Student: The target is a PLAT domain-containing protein from an unclassified Rathayibacter: METDRDVVAILSLNANADDDGGHVEATLARPALPTAITFECLGDGVIDLEIGSLSTAGGPTTRTTTTLEAIDCADGPHEIDPASLGEKPISTVEATASNADGDTAWFLTIHGDINAS

The starting antibody Fv is: VH: DVQLQESGPSLVKPSQTLSLTCSVTGDSVSRGIWSWIRKFPGNRLEYMGYVDSGGDPYYNPSLKSRISITRDTSKNQYYLDLNSVTTEDTATYYCANFFLQYWGQGTLVTVSA VL: DIVLTQSPATLSVTPGNSVSLSCRASQSIGNYLHWYQQKSHESPRLLIKYVKYRASGIPSRFSGSGSGTDFTLSINSVETEDFGMYFCQQSDNLPLTFGGGTKLEIK

Folding the sequences together gives this model.
Amino acid sequence: METDRDVVAILSLNANADDDGGHVEATLARPALPTAITFECLGDGVIDLEIGSLSTAGGPTTRTTTTLEAIDCADGPHEIDPASLGEKPISTVEATASNADGDTAWFLTIHGDINAS
Amino acid sequence: DVQLQESGPSLVKPSQTLSLTCSVTGDSVSRGIWSWIRKFPGNRLEYMGYVDSGGDPYYNPSLKSRISITRDTSKNQYYLDLNSVTTEDTATYYCANFFLQYWGQGTLVTVSA
Amino acid sequence: DIVLTQSPATLSVTPGNSVSLSCRASQSIGNYLHWYQQKSHESPRLLIKYVKYRASGIPSRFSGSGSGTDFTLSINSVETEDFGMYFCQQSDNLPLTFGGGTKLEIK
């Protein structure tokens, strides 16, 4: 599989202790099959993460949702199985972070293959 | 900074095709999922459908085969065609992004003989 | 289609008082519930996404709660600019659907 690996979405938010983490969503510029997902949160607390996607191409629209609990922000970047956003090209991505201890900033980076079919 | 604006006729006769254009600035039509919504007299909102970033549409089954949503990425526009209209299609028509965060101003289309 | 039932249809309130608007879904929609405000001659304005997350620029007097089938929009200390129509909208399933609206009006 020789394709240029591209970041297809970055979801990020600065959250303070009063905001419970927050929600971000994005539309991809092109449908893409997820190939790598990383999540990072700053600080030394824990956070819960729910990620989701919609696949709109090539059939019925399909939603995929995956929940990850108690992510330790002190561990640095967390790699998430790309299948957590589905096994078809996706058109949207969303993330909800919750139960954040104190102020944090979080980043979800999604790499994808825009040539998958 | 994303702006959407509807354009087209304000009066359409029954049995004709209602055709509307959404012009998008501040973003590319080729990069997103773009929707049409209408609001009937009496404040009822109906999601009509979308065109996705690959050019594939989704249509509300309530509109059956009467609806077509297309785009022209070179003009940064997308379109609504609604065939065989009746007075029941009188509504304010909105274009919006998929997450329904950015809306056009709306255009009232009256279907009358 | 998922039906969203809003109540009350009309809510009359004196500015400064607090109100709650109800939205009930015909089946569980998880947290895929959003709230919009629409004033006369304006487009809908997103207030709250995913039950409780205020959209950018929305004052903190607006808050949302609920899950599954039962959702509430709360407005603490209503201001004169808050009068208008309020709609809930679900994004759990296509087609996207809207509630019938609650009109918030001055008492």
């Amino acid at each position: 599989m020789e394709t240029d690996r591209d970041v297809v979405a970055i979801l990020s938010l600065n959250a303070n202790a009063d905001d419970d983490g927050g929600h971000v969503e994005a539309t991809l510029a092109r449908p893409a099959l997820p190939t790598a997902i990383t999540f990072e949160c700053l600080g030394d607390g824990v956070i819960d993460l729910e990620i989701g996607s919609l696949s709109t191409a090539g059939g019925p629209t399909t939603r995929t949702t995956t929940t990850l609990e108690a992510i330790d922000c002190a561990d640095g970047p967390h790699e998430i199985d790309p299948a957590s956003l589905g096994e078809k090209p996706i058109s949207t991505v969303e993330a909800t972070a919750s139960n954040a201890d104190g102020d944090t900033a979080w980043f979800l980076t999604i790499h994808g293959d825009i040539n998958a079919s | 900074d994303v702006q959407l604006q509807e354009s087209g006729p304000s009066l359409v006769k029954p049995s004709q095709t209602l055709s509307l254009t959404c012009s998008v600035t501040g973003d590319s039509v080729s990069r997103g999922i773009w929707s049409w919504i209408r609001k009937f007299p009496g404040n009822r909102l109906e999601y009509m459908g979308y065109v996705d970033s690959g050019g594939d549409p989704y249509y509300n089954p309530s509109l059956k085969s009467r609806i077509s949503i297309t785009r022209d990425t070179s003009k940064n526009q997308y379109y609504l065609d609604l065939n065989s209209v009746t007075t029941e299609d009188t509504a304010t028509y909105y274009c919006a992004n998929f997450f329904l965060q950015y809306w056009g101003q709306g255009t009232l289309v009256t279907v009358s003989a | 289609d998922i039906v969203l039932t809003q109540s009350p249809a009309t809510l009359s309130v004196t500015p400064g008082n607090s109100v709650s608007l109800s939205c009930r879904a015909s089946q569980s929609i998880g947290n895929y519930l959003h709230w919009y405000q629409q004033k006369s001659h304006e487009s809908p304005r997103l207030l709250i996404k995913y039950v409780k997350y205020r959209a950018s620029g929305i004052p903190s007097r607006f808050s949302g709660s609920g899950s599954g089938t039962d959702f509430t929009l709360s407005i603490n200390s209503v201001e004169t600019e808050d009068f208008g129509m309020y709609f809930c909208q679900q994004s759990d399933n296509l087609p996207l659907t809207f509630g019938g609206g609650t009109k918030l009006e001055i008492k």

Tutor: Every structure and binding outcome here is a computed prediction, not an assay result.

Student: Numbering each chain sequentially, what comes of round one, F to R at position H:99 and Y to L at position L:53?

Tutor: The pair is expected to hurt badly. H:F99 in CDR-H3 rests on target E25, A26 and T92, and L:Y53 in CDR-L2 covers target G22, H23 and T96. The variant has no reliable pose. Losing these flat rings may explain that, though the blame cannot be divided.

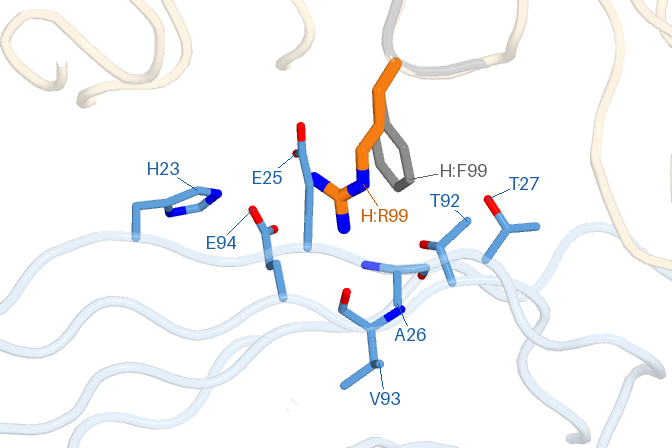
F to R at position H:99 on the parent's pose near target E25, A26 and T92, with the old side chain gray, the new orange and the target blue. Throughout, dashed lines are the polar contacts of just the one model drawn; only those that persist from model to model count as bonds in the text.

Student: What about D to N at position H:56 with F to L at position H:98?

Tutor: A large loss of binding is predicted, and the model cannot place the antibody with confidence. H:D56 in CDR-H2 only grazes target A57 and G58, while H:F98 in CDR-H3 sits against target L54 and T92. Leucine may fill that space poorly, but the lost charge could also matter.

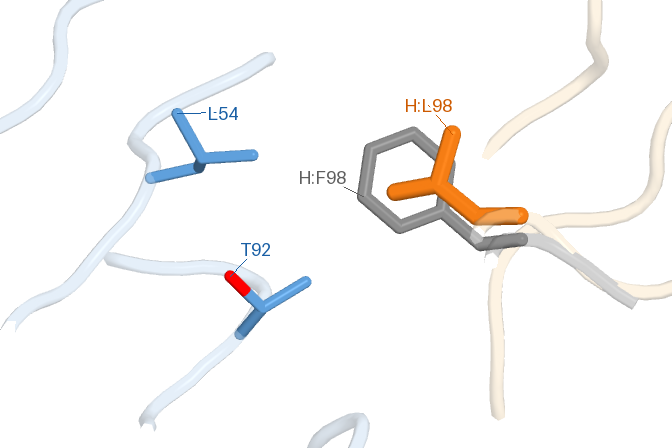
F to L at position H:98, overlaid on the parent's pose beside target L54 and T92.

Student: Round three has Y to D at position H:50 and Y to S at position L:32.

Tutor: These are expected to hurt greatly. H:Y50 in CDR-H2 leans on target T56 and hydrogen-bonds to T61. L:Y32 in CDR-L1 lies against target R63 and E94, hydrogen-bonding to the latter. Short polar side chains probably cannot replace that surface, and no dependable pose emerges.

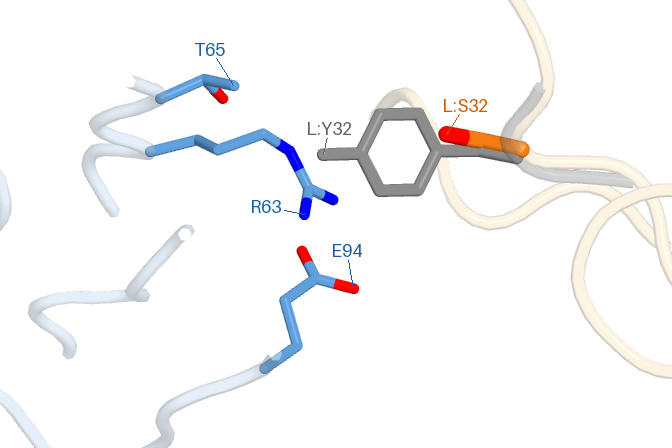
Y to S at position L:32, overlaid on the parent's pose near target R63 and E94.

Student: And L to E at position L:94?

Tutor: That is expected to help, so it enters the parent sequence. In CDR-L3, leucine simply rests on target loop residue T61, whereas glutamate hydrogen-bonds to it. A partner for threonine's hydroxyl seems to outweigh L:Y32 losing its hold on the target's own E94.

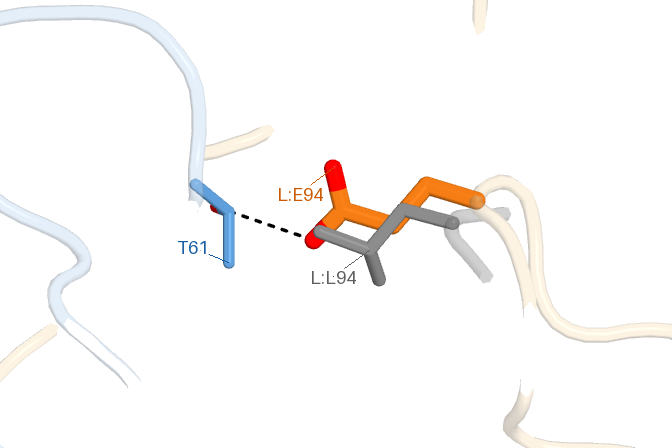
L to E at position L:94 beside target T61.

Student: How do G to Q at position H:32 and N to R at position L:93 fare?

Tutor: Together they are expected to help, and both are kept. H:32 in CDR-H1 just brushes target T27 before and after, and L:93 in CDR-L3 has no lasting contact either way. Elsewhere, H:S53 gains a hydrogen bond to the target's L28 backbone and L:Y32 regains its bond to target E94, while L:Y50 loses one to target E25. The mutated residues' own contacts do not explain the gain.

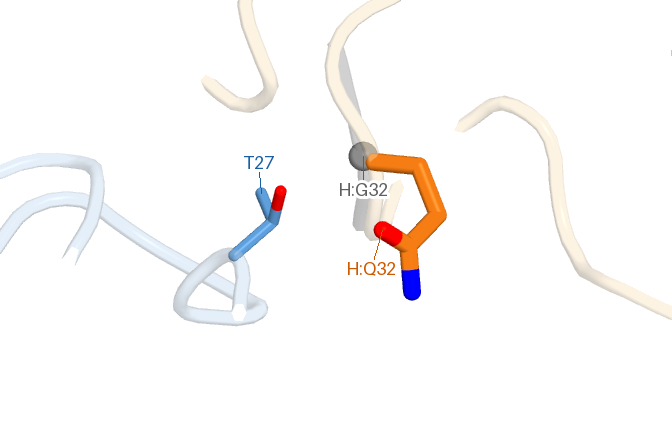
G to Q at position H:32 beside target T27.

Student: Round six combines P to T at position H:57, N to S at position L:31 and Y to S at position L:32.

Tutor: Expect these to hurt severely. No trustworthy pose is found. Neither H:P57 in CDR-H2 nor L:N31 in CDR-L1 holds the target steadily, so suspicion falls on L:Y32, whose ring meets target R63 and E94. Again, though, it does not change alone.

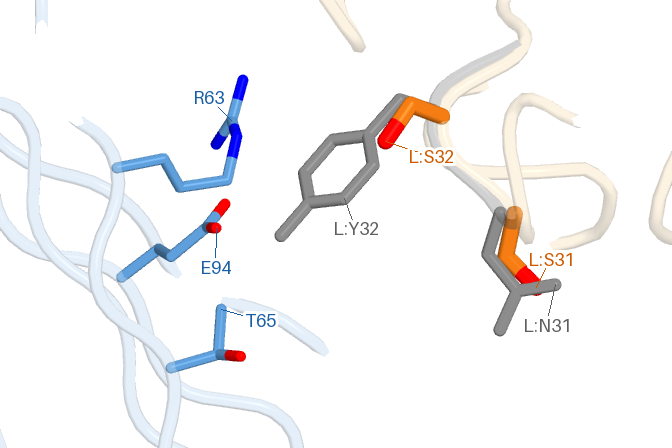
Y to S at position L:32 and N to S at position L:31, on the parent's pose near target R63 and E94.

Student: What does Y to F at position H:50 do by itself?

Tutor: It is expected to make little difference, and the parent sequence stays. The ring still meets target T56, but the hydrogen bond to T61 goes with the hydroxyl. Meanwhile, target E25 trades a salt bridge with L:K49 for packing and a hydrogen bond with L:Y50. The hydroxyl at H:50 appears dispensable.

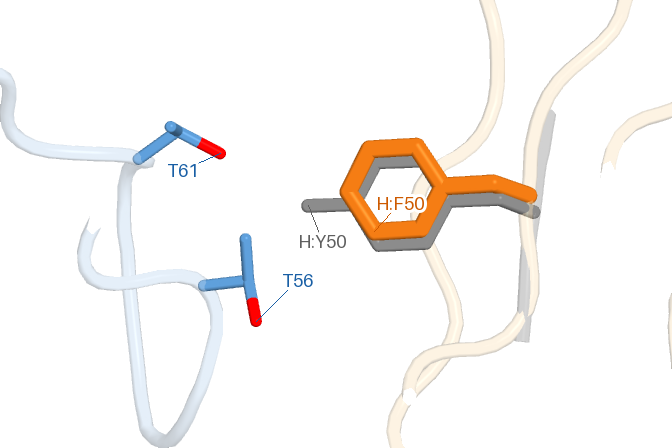
Y to F at position H:50 near target T56 and T61.

Student: Next come Q to G at position H:32, I to L at position H:33 and E to L at position L:94.

Tutor: This set is expected to hurt considerably. H:G32 only skims target T27 to A29. In CDR-H1, H:I33 sits against target T27, which leucine hardly reaches. L:L94 still touches target T61 but cannot hydrogen-bond, and H:Y50, H:D52 and H:S53 lose hydrogen bonds too. Undoing earlier favorable mutations probably contributes.

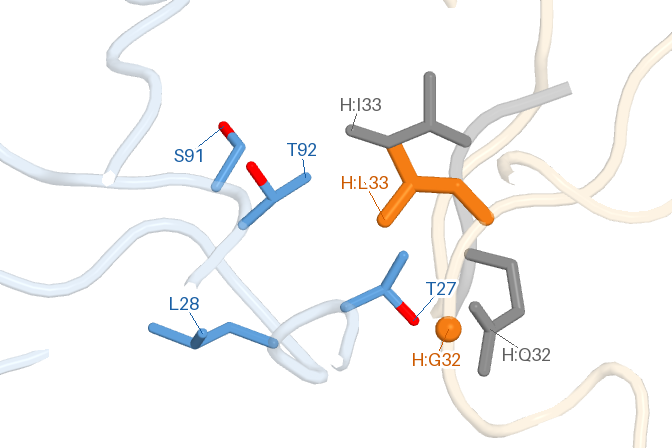
I to L at position H:33 and Q to G at position H:32 near target T27 and L28.

Student: What of S to G at position H:53, F to Y at position H:98 and Y to F at position L:53?

Tutor: Predicted binding falls sharply. Glycine in CDR-H2 gives up the bond to the target's L28 backbone. H:Y98 keeps target L54 but loses T92, and H:I33 slips off target T27. L:F53 retains target G22 and H23 and adds T96, so the heavy-chain mutations look the likelier cause.

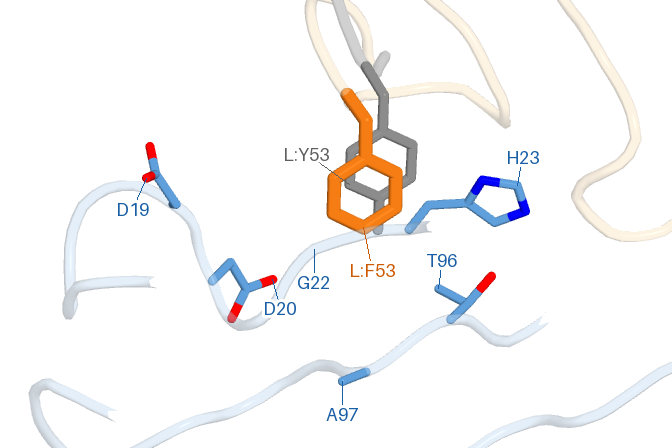
Y to F at position L:53 near target G22, H23 and T96.

Student: Round ten brings Y to F at position H:50, P to T at position H:57 and N to K at position L:31.

Tutor: The combination is expected to help and becomes the parent sequence. Where asparagine has no stable partner, L:K31 forms salt bridges with target E50 and E94 and a hydrogen bond to T96. H:F50 keeps target T56 without the T61 bond, and H:T57 stays out of contact. H:D56 gains a bond to the target's G58 backbone as H:S53 loses its own. A long, positive side chain suits those acidic strands, but lysine's share is not isolated.

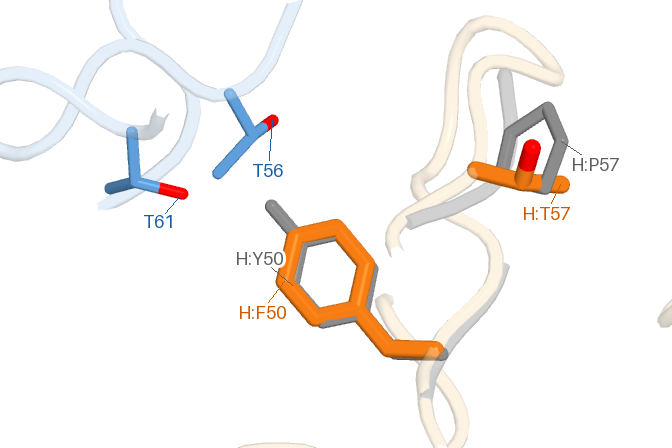
Y to F at position H:50 and P to T at position H:57 near target T56 and T61.

Student: What happens with I to P at position H:33?

Tutor: It is expected to hurt. Isoleucine lies against target T27, while proline leaves it and only grazes T56. New packing by H:F50, H:Y58 and H:F99 does not compensate. Isoleucine's branched shape probably fits this strand better, and proline may also constrain the loop.

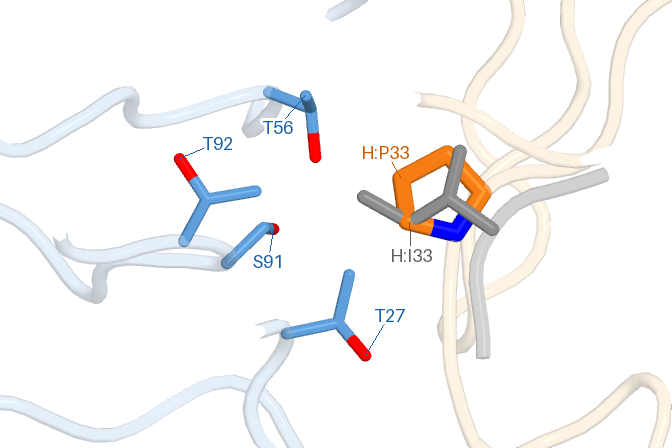
I to P at position H:33 near target T27 and T56.

Student: And I to S at position H:33, S to I at position H:53 and Y to L at position L:50?

Tutor: They are expected to hurt heavily, leaving the binding pose uncertain. In the parent sequence, H:I33 meets target T27, H:S53 lightly touches the target's L28 to P31 loop, and L:Y50 in CDR-L2 covers target H23 and E25, hydrogen-bonding to E25. Lost packing, a lost hydroxyl or crowding at H:53 could each contribute.

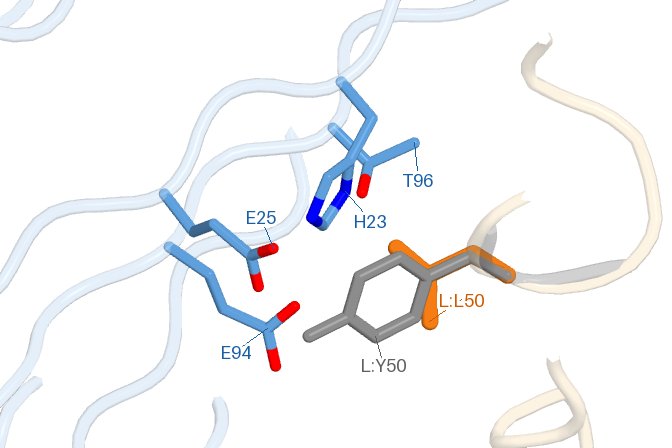
Y to L at position L:50, overlaid on the parent's pose near target H23 and E25.

Student: Round thirteen pairs Y to G at position L:32 with Y to R at position L:53.

Tutor: A steep drop in binding is expected, with no convincing pose. Glycine leaves nothing to meet target R63 or bond to target E94. Arginine, flexible and charged, may be a poor substitute for a ring lying over target G22 and H23.

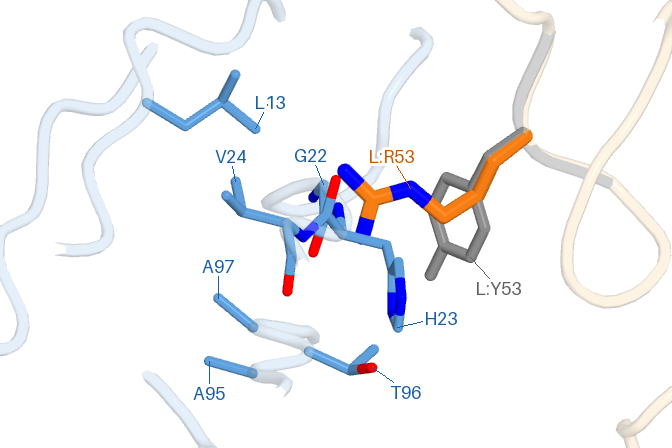
Y to R at position L:53, overlaid on the parent's pose near target G22 and H23.

Student: Then F to M at position H:99?

Tutor: This mutation is expected to hurt. Methionine keeps target E25 and T92 but loses A26, and a restored salt bridge from L:K49 to target E25 does not rescue it. Being hydrophobic seems insufficient here, and a broad ring probably covers these strands better.

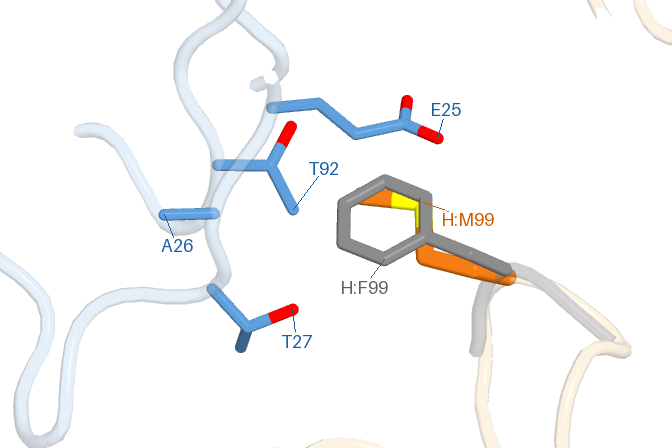
F to M at position H:99 near target E25, A26 and T92.

Student: How about K to S at position L:31 with E to L at position L:94?

Tutor: These are expected to hurt a great deal. Serine scarcely reaches target E50, giving up lysine's salt bridges and its bond to target T96. Leucine stays against target T61 but loses the hydrogen bonds to its side chain and backbone. Both polar anchors go together, so their costs cannot be separated.

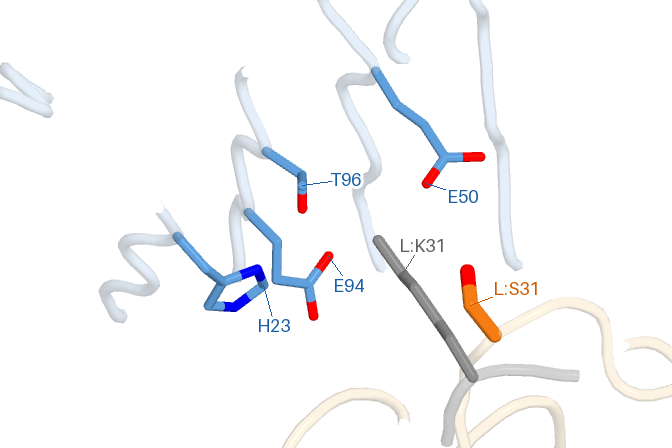
K to S at position L:31 near target E50, E94 and T96.

Student: Round sixteen has F to Y at position H:98 and K to H at position L:52.

Tutor: Binding is expected to suffer. H:Y98 again keeps target L54 and loses T92, perhaps because the hydroxyl shifts the ring. In CDR-L2, histidine, shorter and mostly neutral, loses lysine's salt bridge to target D20. H:S53 recovers its backbone bond to target L28, apparently too little to offset this.

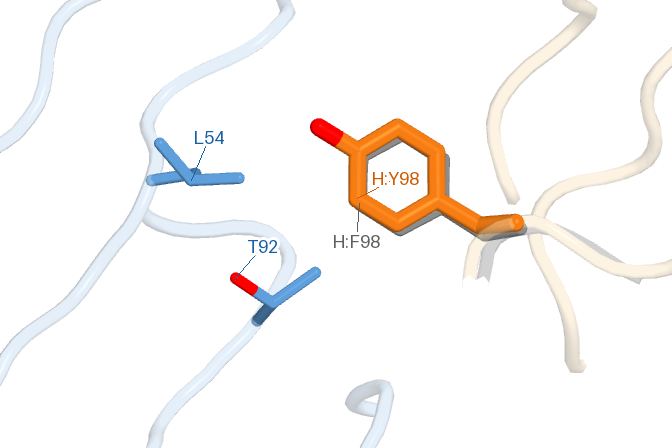
F to Y at position H:98 beside target L54 and T92.

Student: And S to G at position H:53 with Y to M at position L:32?

Tutor: The pair is expected to hurt substantially. Glycine loses serine's light touch on the target loop. L:M32 still meets target R63 but cannot keep the hydrogen bond to target E94, and neighboring L:K31 loses its salt bridges. The tyrosine may help position that lysine, although H:53 changes too.

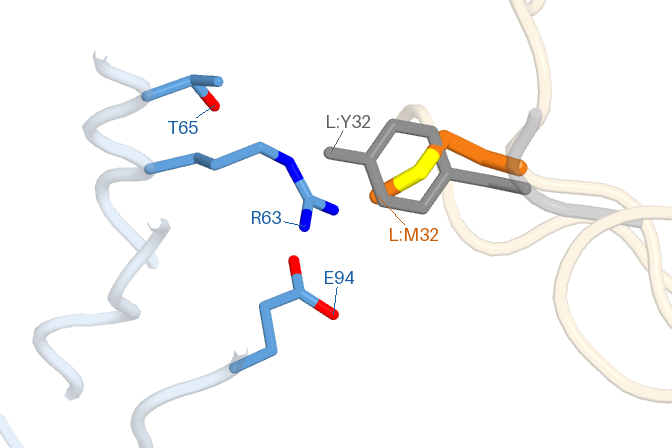
Y to M at position L:32 near target R63 and E94.

Student: Which design comes out best?

Tutor: The parent sequence from round ten, predicted to bind far better than the start, with a confidently modelled interface. It carries H:Q32, H:F50, H:T57, L:K31, L:R93 and L:E94: VH: DVQLQESGPSLVKPSQTLSLTCSVTGDSVSRQIWSWIRKFPGNRLEYMGFVDSGGDTYYNPSLKSRISITRDTSKNQYYLDLNSVTTEDTATYYCANFFLQYWGQGTLVTVSA VL: DIVLTQSPATLSVTPGNSVSLSCRASQSIGKYLHWYQQKSHESPRLLIKYVKYRASGIPSRFSGSGSGTDFTLSINSVETEDFGMYFCQQSDREPLTFGGGTKLEIK

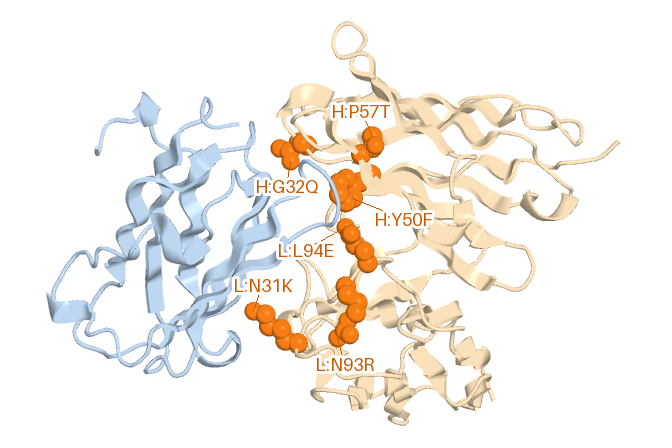
The whole final complex, target pale blue and binder pale orange, with side chains that differ from the start as orange spheres.

Student: So what does this target want from a binder?

Tutor: The predictions favor rings laid across its strands, supported by well-placed polar groups. Single mutations give the firmest evidence: phenylalanine at H:99 over target E25, A26 and T92, isoleucine at H:33 against target T27, and glutamate at L:94 bonding to target T61. Either phenylalanine or tyrosine serves at H:50, on target T56.

Combined mutations suggest keeping H:F98 on target L54 and T92, tyrosines at L:32 and L:50 to bond with target E94 and E25, and a ring at L:53 over target G22 and H23. They also favor lysines at L:31, facing target E50 and E94, and at L:52, facing target D20. Avoid replacing the rings with small or flexible side chains, putting proline at H:33, or removing the charges that pair with the target's acidic residues.